# A nanobody against ENPP4

A lysine projects from a helix of the target, human ENPP4, and the starting nanobody surrounds it with acidic and aromatic side chains. Nearby, the nanobody's CDR3 loop reaches a cluster of target rings. All structures and binding effects here are computed, not measured.

Target sequence: LPPKLLLVSFDGFRADYLKNYEFPHLQNFIKEGVLVEHVKNVFITKTFPNHYSIVTGLYEESHGIVANSMYDAVTKKHFSDSNDKDPFWWNEAVPIWVTNQLQENRSSAAAMWPGTDVPIHDTISSYFMNYNSSVSFEERLNNITMWLNNSNPPVTFATLYWEEPDASGHKYGPEDKENMSRVLKKIDDLIGDLVQRLKMLGLWENLNVIITSDHGMTQCSQDRLINLDSCIDHSYYTLIDLSPVAAILPKINRTEVYNKLKNCSPHMNVYLKEDIPNRFYYQHNDRIQPIILVADEGWTIVLNESSQKLGDHGYDNSLPSMHPFLAAHGPAFHKGYKHSTINIVDIYPMMCHILGLKPHPNNGTFGHTKCLLVDQWCI

Starting nanobody: EVQLVESGGGLVQPGGSLRLSCAASGFTFDDYAMSWVRQAPGKGLEWVADIYQDGSEKDYVDSVKGRFTISRDNAKKSLYLQMNSLRAEDTAVYYCAKEGYDYLTGYSFDYRGQGTLVTVSS

Computed backbone of the complex, before any changes:
């Protein structure tokens, strides 16, 4: 039988939640499988870039989903919630579900993973749900398990996306112990339901399951605002994205806009595109704007108005608060193994190995994940 | 266009009860979680309660648990807050809010109504 893999994302699941809250179901999953305590994600630490990096193994500059809000200067197109399904945005890379379902006798299924309801290179996931945040975890799980159990050709790669704890992290902030404890307990119950459902359907023993996330969350405050309007007039630029990484398209001389911004706040770094730190791998794409502003952790860039969010993400990917975790269980994985850190781009070549797929050129390093796998000798 | 119209506030003595209503229009009510938020004089907004799209899940801030009950009627596109055992600290303008989460734009909290004033005073 071909190997099968289910990739699950709980959006905004900060790595240290595992140490600071109780997860009996997830801890049992880890005990019988593997844990990577920190996954170093890509900059910017936002949902769409990181979900696409997981499934392509590419940094954002290479896969073209460089933020949740983008502008392509060549075509004059704006990426937003009204046109995020335009294949134009996604076609700079080939995600793993496309490669998988193009193999003979294989199909792919998706329950709301970003991009899976888009025909990328004229290929859409064989089975998918259109994104709708009102659809319950139970319904998403029902569809995924139905497709894994009953499809011809068989579903060998499946994805499942859930909005929590990101939604609650924004609402309450990660420092709100009471509300986050309640939210995280519910997520642990959902993991328990997932495992129980897979066992009841006879899928558990032969299915590889990865549970991971795209980024963490940090505490914000009305006391930590950067008022962009106090530094520069709106008429000098077009705002492509605001916080915590602002993307600035100058309407006048770029150096003049830069000079107005560079001393705006000691809690914000201002970069010309060519000066963006190399460690971000965030420079070589036309969708990256000529000036970016990177707020310090916990600071919010605003346009002369208060912020309603108590938690946010998108900050420097070196910050531990921005890092998710990865746990995995199944026939491909060791039992009871813990690993400290991998890069989020490393997940792709590992998944390709598990599925017997040839990876497209990518930025991941298979050697970083070898110790998780039973068929590899870990030195 | 999203419209949220709150009603049912008023002056009440401590220990009393009020039932707040919210009439919603301009969106597919059944697709969204709904919340009550409140703003006490001179203070910021405080989340009070929320309810899932189908009414199956309800959450409350600790200070109102056991005293307040959120409910919804999807056929009437209406949200309710039954407030019992009211205390002086419950005095606030109460707003109905459409909760939204989109994996691209994140969490949103749309409260566009005038609110309804609840005053708990001897």
């Amino acid at each position: 039988l071909p190997p099968k893999l289910l990739l699950v994302s709980f959006d905004g699941f900060r790595a240290d939640y595992l140490k600071n809250y109780e997860f009996p179901h997830l801890q049992n999953f880890i005990k019988e499988g593997v844990l990577v305590e920190h996954v170093k994600n890509v900059f910017i630490t936002k949902t769409f870039p990181n979900h696409y990096s997981i499934v392509t193994g590419l940094y954002e500059e290479s896969h073209g989903i460089v933020a949740n809000s983008m502008y392509d200067a060549v075509t004059k197109k704006h990426f937003s919630d009204s046109n995020d399904k335009d294949p134009f945005w996604w076609n700079e890379a080939v995600p793993i579900w496309v490669t998988n379902q193009l193999q003979e006798n294989r199909s792919s299924a998706a329950a709301m993973w970003p991009g899976t309801d888009v025909p990328i290179h004229d290929t859409i996931s064989s089975y998918f749900m259109n994104y709708n945040s009102s659809v319950s975890f139970e319904e998403r799980l029902n569809n995924i398990t139905m497709w894994l159990n009953n499809s011809n050709p068989p579903v060998t790669f499946a994805t499942l996306y859930w909005e929590e704890p990101d939604a609650s992290g924004h609402k309450y902030g990660p420092e709100d112990k009471e509300n986050m404890s309640r939210v995280l307990k519910k997520i642990d119950d959902l993991i328990g339901d997932l495992v129980q459902r897979l066992k009841m359907l006879g899928l558990w023993e032969n299915l590889n399951v990865i549970i991971t996330s795209d980024h963490g969350m940090t505490q914000c405050s009305q006391d930590r605002l950067i008022n962009l309007d106090s530094c520069i007039d709106h008429s000098y630029y077009t705002l492509i994205d605001l916080s915590p990484v602002a993307a600035i398209l100058p309407k006048i001389n770029r150096t003049e806009v830069y000079n107005k911004l560079k001393n705006c706040s000691p809690h914000m770094n201002v970069y010309l595109k060519e000066d963006i730190p190399n460690r971000f791998y965030y420079q070589h794409n036309d969708r990256i704007q000529p000036i970016i502003l990177v707020a310090d952790e916990g600071w919010t860039i605003v346009l002369n108005e208060s912020s309603q969010k108590l938690g946010d993400h998108g900050y420097d990917n070196s910050l531990p608060s921005m890092h998710p975790f990865l746990a995995a269980h199944g026939p491909a994985f060791h039992k009871g193994y813990k690993h400290s850190t991998i890069n989020i781009v490393d997940i792709y070549p590992m998944m390709c190995h598990i599925l017997g797929l040839k990876p497209h050129p990518n930025n991941g390093t298979f050697g970083h994940t070898k110790c998780l796998l039973v068929d590899q000798w870990c030195i | 266009e999203v419209q949220l119209v709150e009603s049912g506030g008023g002056l009440v003595q401590p220990g009393g009860s009020l039932r707040l209503s919210c009439a919603a229009s301009g969106f597919t009510f059944d697709d969204y979680a709904m919340s009550w938020v409140r703003q006490a004089p001179g203070k910021g907004l405080e989340w009070v309660a929320d309810i899932y799209q189908d009414g199956s899940e309800k959450d409350y801030v600790d200070s109102v648990k056991g005293r307040f009950t959120i409910s919804r009627d999807n056929a009437k596109k209406s949200l309710y807050l039954q407030m019992n055992s009211l205390r002086a600290e419950d005095t606030a303008v109460y707003y109905c809010a459409k909760e939204g989460y989109d994996y691209l734009t994140g969490y949103s909290f749309d409260y566009r109504g005038q609110g309804t004033l609840v005053t708990v005073s001897s």

Numbering runs sequentially along each chain, not by an antibody scheme. Mutations are always in the binder, and the residues they contact are the target's. Each variant is built on the working design, the best so far, and is carried forward only where stated.

## The aromatic pocket and the CDR1 and CDR2 flank

The first variant is Tyr52Arg + Tyr103Trp. In CDR2, Tyr52 grazes target Ser134. In CDR3, Tyr103 sits among target Phe48, Pro114, Tyr131 and Tyr161 and hydrogen-bonds to Lys85. The model says the pair greatly strengthens the interface, and it becomes the working design. Trp103 gives up the Lys85 bond but adds Met112 and Trp113, while Arg52 stays marginal. The larger ring probably fills this pocket better, though the mutations are not separated.

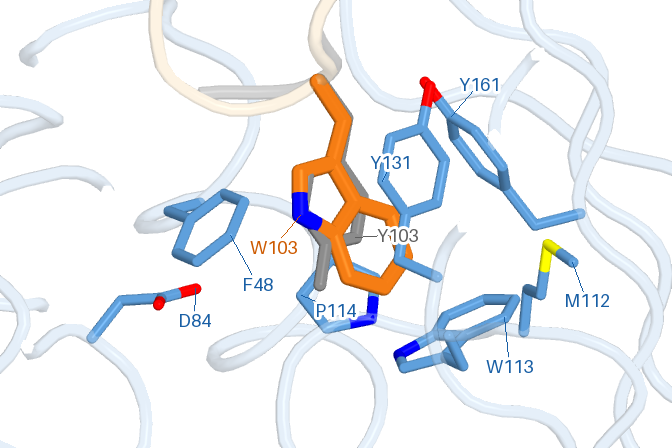
Tyr103Trp among target Phe48, Met112, Trp113 and Tyr161, with the old side chain gray, the new one orange and target residues blue. The close-ups each come from a single predicted structure, whose polar contacts are dashed; the discussion ignores those that don't recur across predictions.

Arg52Lys + Gly100Ser changes the arginine near target Ser134 and a CDR3 glycine with no lasting contact. This binder is predicted to match the working design. Neither new residue engages the target, which may explain the indifference.

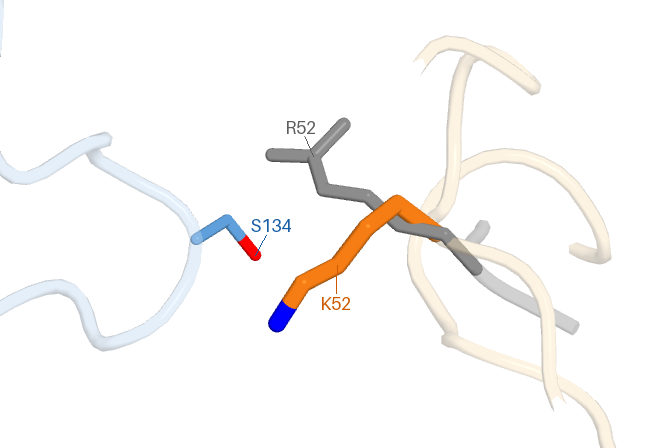
Arg52Lys beside target Ser134.

Arg52Tyr + Trp103Leu replaces that same arginine and the ring in the pocket. The prediction is a far worse binder. No reliable pose emerges, so it is only a guess that leucine is too small for the space.

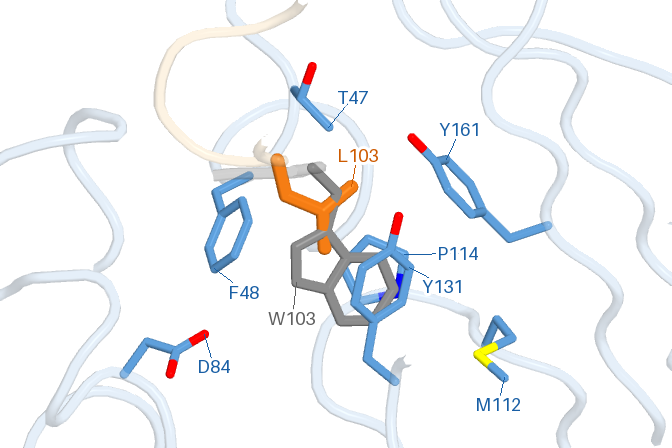
Trp103Leu with target Phe48, Pro114, Tyr131 and Tyr161.

Ala33Tyr + Arg52Ser + Tyr111Ser spans all three CDRs, yet only Arg52 even brushes the target. The modelled interface weakens. Tyr33 hydrogen-bonds to target Arg182, but binder Trp47 and Asp59 stop resting against that arginine, so the new bond may come at the expense of existing packing.

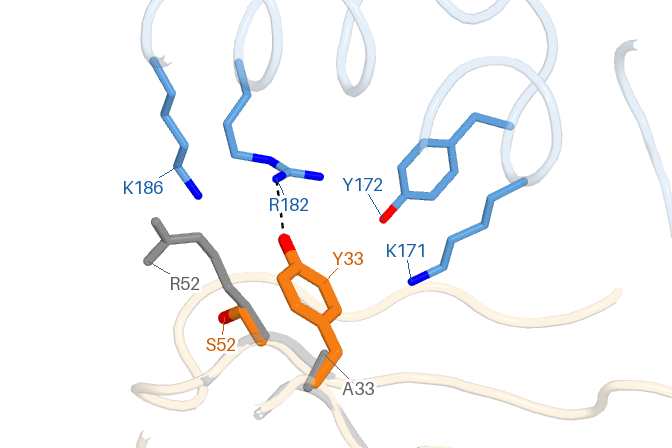
Ala33Tyr + Arg52Ser near target Tyr172 and Arg182, with the old binder overlaid on the new pose.

Tyr32Ser + Ala33Arg + Arg52Ser alters two CDR1 residues without stable partners, plus the arginine by Ser134. The variant is expected to underperform the working design. Arg33 lands near target Lys171 and Lys186, where repulsion between positive charges is a plausible cost.

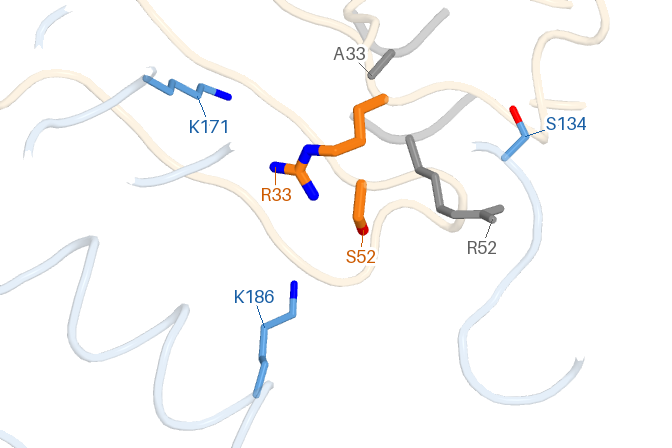
Arg52Ser + Ala33Arg with target Ser134, Lys171 and Lys186.

Ala33Tyr + Arg52Tyr + Trp103Ile changes two peripheral residues and the pocket tryptophan. Computed result: a much worse binder. Again there is no trustworthy pose to interpret, and again an aliphatic side chain has replaced the ring at 103.

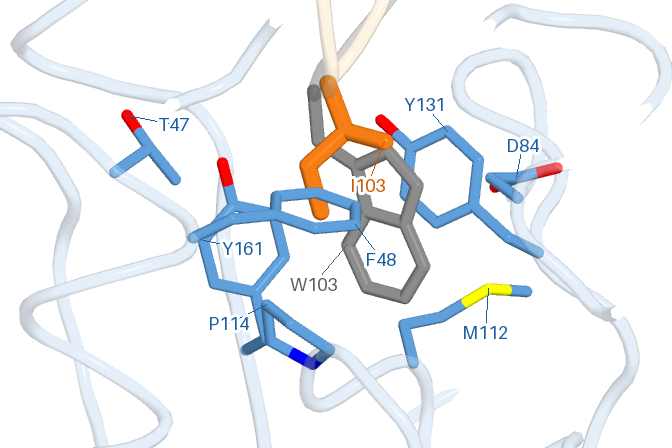
Trp103Ile with target Phe48, Met112, Tyr131 and Tyr161.

## The helical face and the CDR3 contacts

In Arg52Tyr + Asp59Tyr + Gly100Ser, the only well-engaged old residue is CDR2 Asp59, salt-bridged to target Arg182 and Lys186. The model finds a stronger interface, and all three mutations are kept. Tyr59 lies across Tyr172, Asn179, Arg182 and Val183, while binder Glu57 takes up a salt bridge with Arg182. Tyr52 and Ser100 find no partners, so the likeliest gain is broader packing with charge pairing preserved.

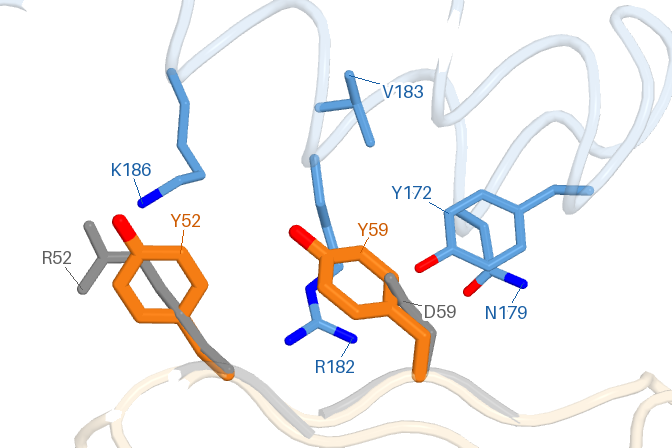
Asp59Tyr + Arg52Tyr by target Tyr172, Asn179, Arg182 and Val183, with the old binder overlaid on the new pose.

Trp103Ile + Phe109Trp changes the pocket residue and a CDR3 phenylalanine resting on target Gln308. This binder is predicted to fall far short of the working design. Trp109 still meets Gln308, but Ile103 does not reach Met112 or Trp113, which points to an underfilled pocket.

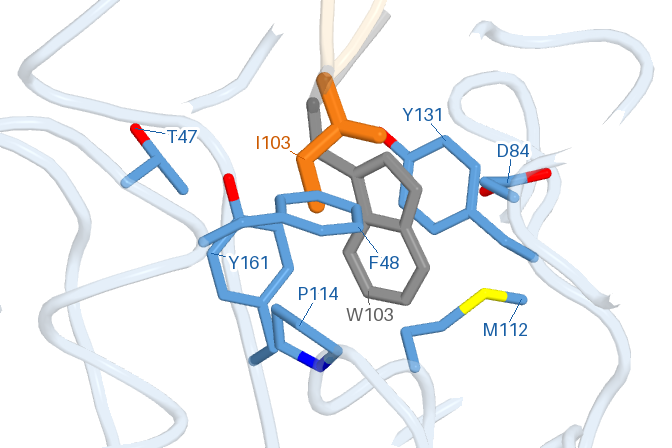
Trp103Ile amid target Phe48, Met112, Pro114 and Tyr161.

Phe109Asp, alone, puts an acid in place of the ring on Gln308. The prediction: a worse binder. Asp109 loses that contact, and binder Trp47 lets go of target Lys171 and Tyr172. The ring seems to provide packing and may also help seat its neighbours.

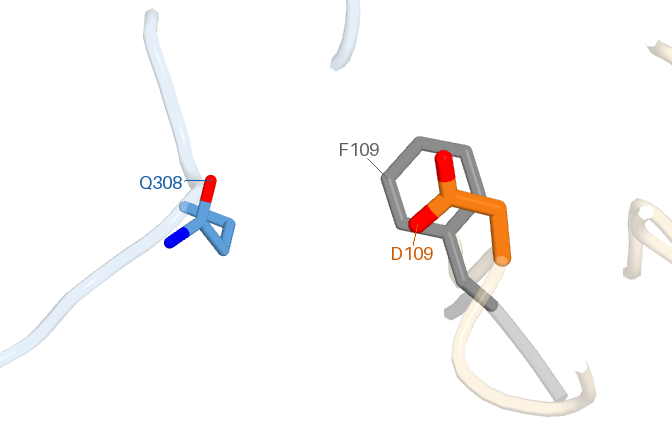
Phe109Asp beside target Gln308.

Leu104Gln + Thr105Arg sits at the pocket's rim, where Leu104 touches target Phe48, Asn68, Phe79, Ser80, Asp81 and Asp84, and Thr105 touches Asp81. The model says interface strength is about unchanged. Gln104 adds a hydrogen bond to the Asn68 backbone and Arg105 pairs with Asp81, but reduced packing at 104 may offset both.

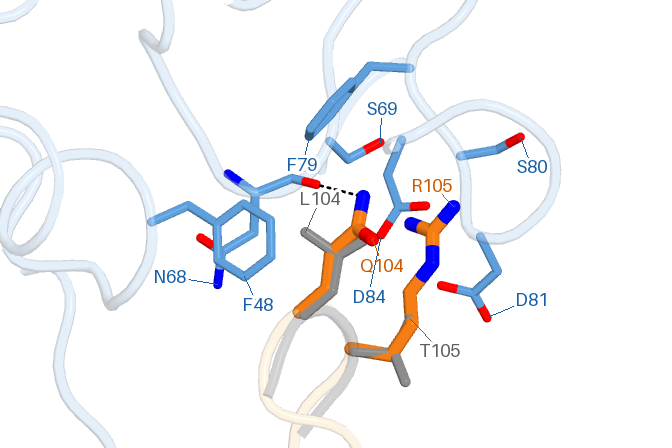
Leu104Gln + Thr105Arg with target Asn68, Phe79 and Asp81.

## CDR2 and the pocket

Tyr52Trp + Asp102Asn replaces an unengaged tyrosine and a CDR3 aspartate that skims target Asp81 and Tyr131. The variant is predicted to outbind the working design and takes its place. Trp52 hydrogen-bonds to Tyr172 and leans on Lys186, while Asn102 remains marginal. The indole's reach may help, as may removing a negative charge near Asp81.

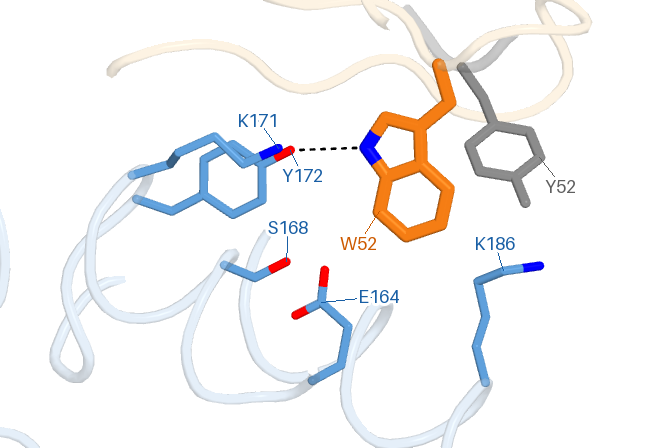
Tyr52Trp with target Lys171, Tyr172 and Lys186.

Trp52Tyr + Trp103Ile exchanges the tryptophan on Tyr172 and Lys186 and the one in the pocket. The computed outcome is a far worse binder. Tyr52 holds neither partner, and Ile103 loses Met112, Trp113 and Pro114. Both losses probably contribute.

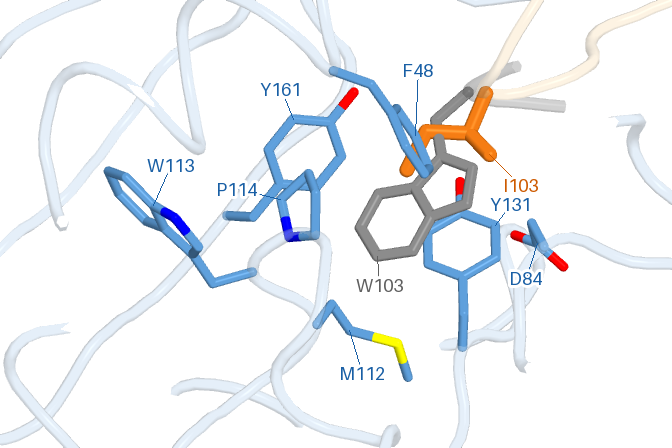
Trp103Ile with target Phe48, Met112, Trp113 and Pro114.

Trp52Tyr + Asn102Asp + Trp103Ile makes those exchanges and also changes the asparagine near target Asp81. The modelled interface is much weaker. The same contacts vanish, and Asp102 brings like charges together. This variant differs only by Ile103 from the previous working design, and its deficit exceeds the step between the two working designs, which implicates position 103.

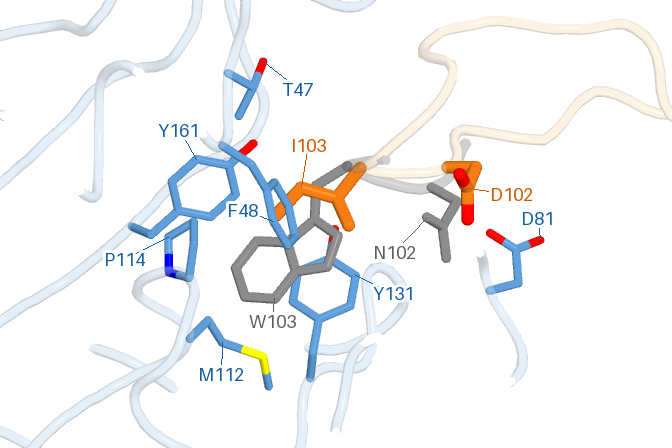
Trp103Ile + Asn102Asp with target Phe48, Asp81, Tyr131 and Tyr161.

Asp50Trp + Trp52Lys changes two CDR2 residues that hydrogen-bond to target Tyr172. Asp50 also forms a salt bridge with Lys171, and Trp52 rests on Lys186. This binder is expected to trail the working design by a wide margin. Trp50 only grazes Lys171, Lys52 has no partner, and binder Glu57 loses its bridge to Arg182. Removing an acid and adding a base likely suits this positive surface poorly.

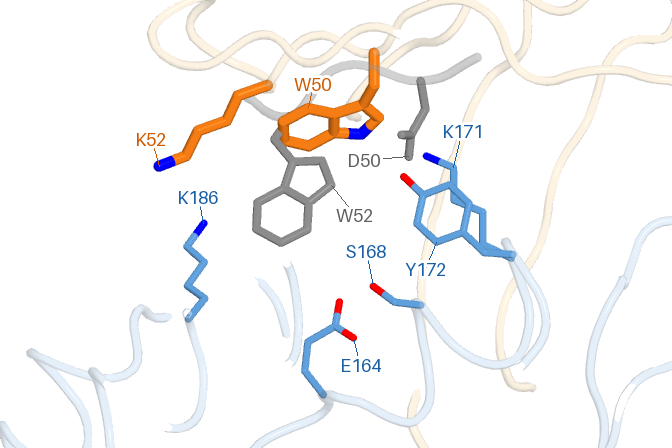
Asp50Trp + Trp52Lys facing target Lys171, Tyr172 and Lys186.

## The polar rim and its neighbours

Leu104Lys + Tyr107Phe + Tyr111His alters the rim leucine, a tyrosine lying on target Lys171 and another with no stable contact. Prediction: a slightly better binder, which is carried forward. Lys104 keeps Phe48 and Phe79 and forms salt bridges with Asp81 and Asp84. Phe107 still meets Lys171 and His111 stays free, so the new charge pairing is the most visible explanation.

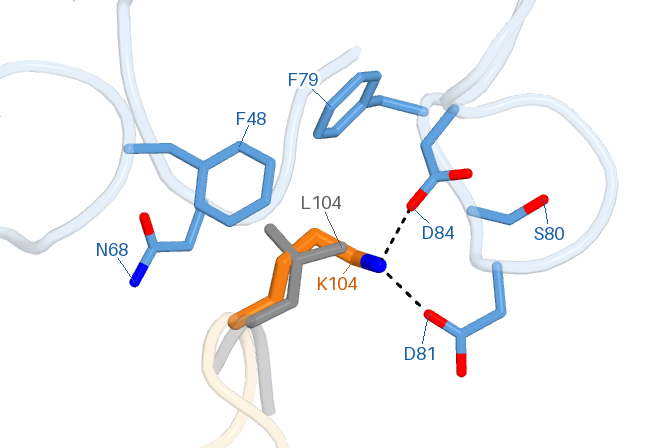
Leu104Lys with target Phe48, Phe79, Asp81 and Asp84.

Lys104Gln + Thr105Arg + Ser108His replaces that salt-bridging lysine, a threonine just reaching target Lys309 and an unengaged serine. The model says the interface strengthens, and this becomes the working design. Gln104 hydrogen-bonds to the backbones of Asn68 and Ser80, and binder Trp103 gains a backbone bond to Tyr131. Arg105 makes only glancing contact, and His108 none that lasts. The loop may sit better, but Gln104 with Arg105 was neutral earlier, so context seems to matter in ways the contacts do not fully explain.

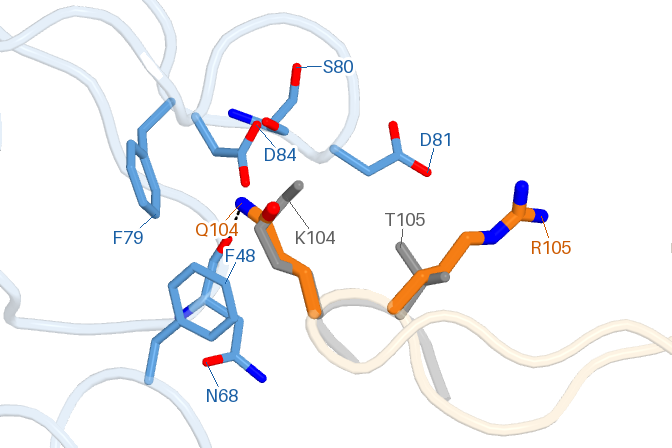
Lys104Gln + Thr105Arg with target Asn68, Ser80 and Asp81.

Asp50Trp + Trp103Tyr + Phe109Lys changes the partners of target Lys171, the pocket and Gln308. The variant is predicted to bind far less well than the working design. It yields no dependable pose, and the cost cannot be divided among the three sites.

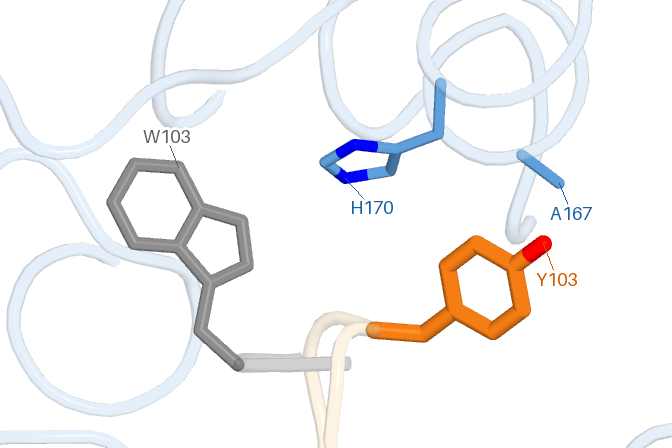
Trp103Tyr near target Ala167 and His170, with the old binder overlaid on the new pose.

Trp103Tyr + Gln104Lys + His108Ser changes the pocket ring, the glutamine bonded to Asn68 and Ser80, and a free histidine. Computed result: a worse binder. Tyr103 regains the Lys85 bond and Lys104 its salt bridges, but contact with Met112 and Trp113 is gone, as is the Ser80 bond. The polar gains apparently do not cover the losses.

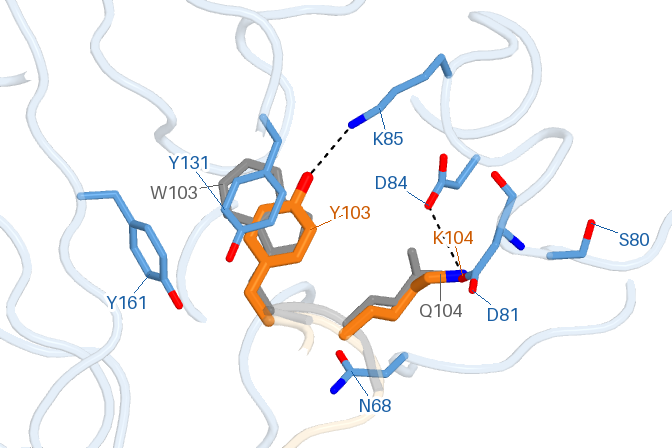
Trp103Tyr + Gln104Lys with target Asp81, Asp84, Lys85 and Tyr131.

Trp52Gln + Gln104Pro replaces the ring on target Tyr172 and Lys186 along with the rim glutamine. The model finds a weaker interface. Gln52 holds nothing, and Pro104 fits broadly against the rim but cannot form side-chain hydrogen bonds. Either change could be responsible.

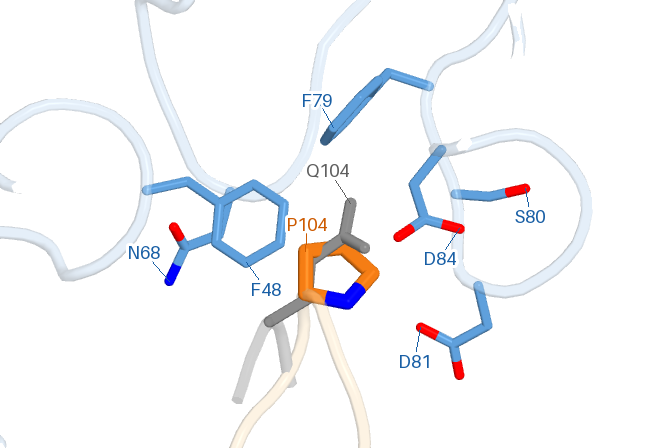
Gln104Pro with target Phe48, Asn68, Phe79 and Ser80.

## The whole interface

The best design is the one reached with Lys104Gln + Thr105Arg + Ser108His, and it is predicted to bind far better than the start, with a confidently modelled interface. In total it carries Tyr52Trp + Asp59Tyr + Gly100Ser + Asp102Asn + Tyr103Trp + Leu104Gln + Thr105Arg + Tyr107Phe + Ser108His + Tyr111His.

Final nanobody: EVQLVESGGGLVQPGGSLRLSCAASGFTFDDYAMSWVRQAPGKGLEWVADIWQDGSEKYYVDSVKGRFTISRDNAKKSLYLQMNSLRAEDTAVYYCAKESYNWQRGFHFDHRGQGTLVTVSS

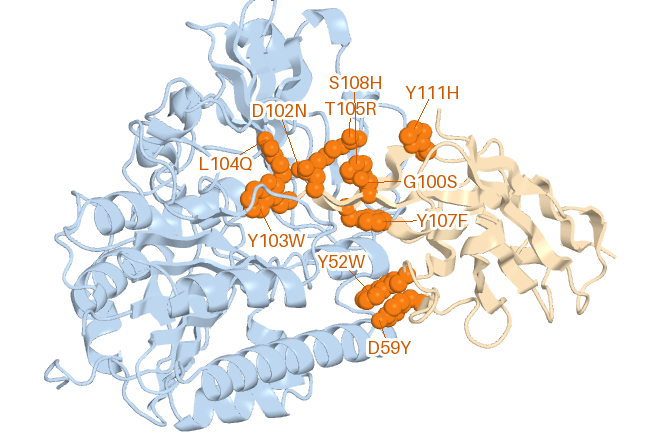
The final complex, with the target pale blue, the binder pale orange and side chains that differ from the start as orange spheres.

The predictions most consistently favor tryptophan at binder position 103, filling the pocket of target Phe48, Met112, Trp113, Pro114, Tyr131 and Tyr161. At the rim, they lean toward a long polar residue at 104, with glutamine's advantage depending on context.

On the target's basic helical face, they favor acids mixed with rings. Binder Asp50 and Glu99 pair with Lys171, Glu57 pairs with Arg182 and Lys186, and Trp52 and Tyr59 both meet Tyr172. A ring at 109 covers target Gln308. Binder Tyr101 also contacts Glu163, Asp166 and Ala167 but is never varied, and the mutations at 100, 108 and 111 may be passengers.

The predictions argue against leucine or isoleucine at 103, aspartate at 109, and combinations that remove Asp50 or put a positive charge beside target Lys171 and Lys186.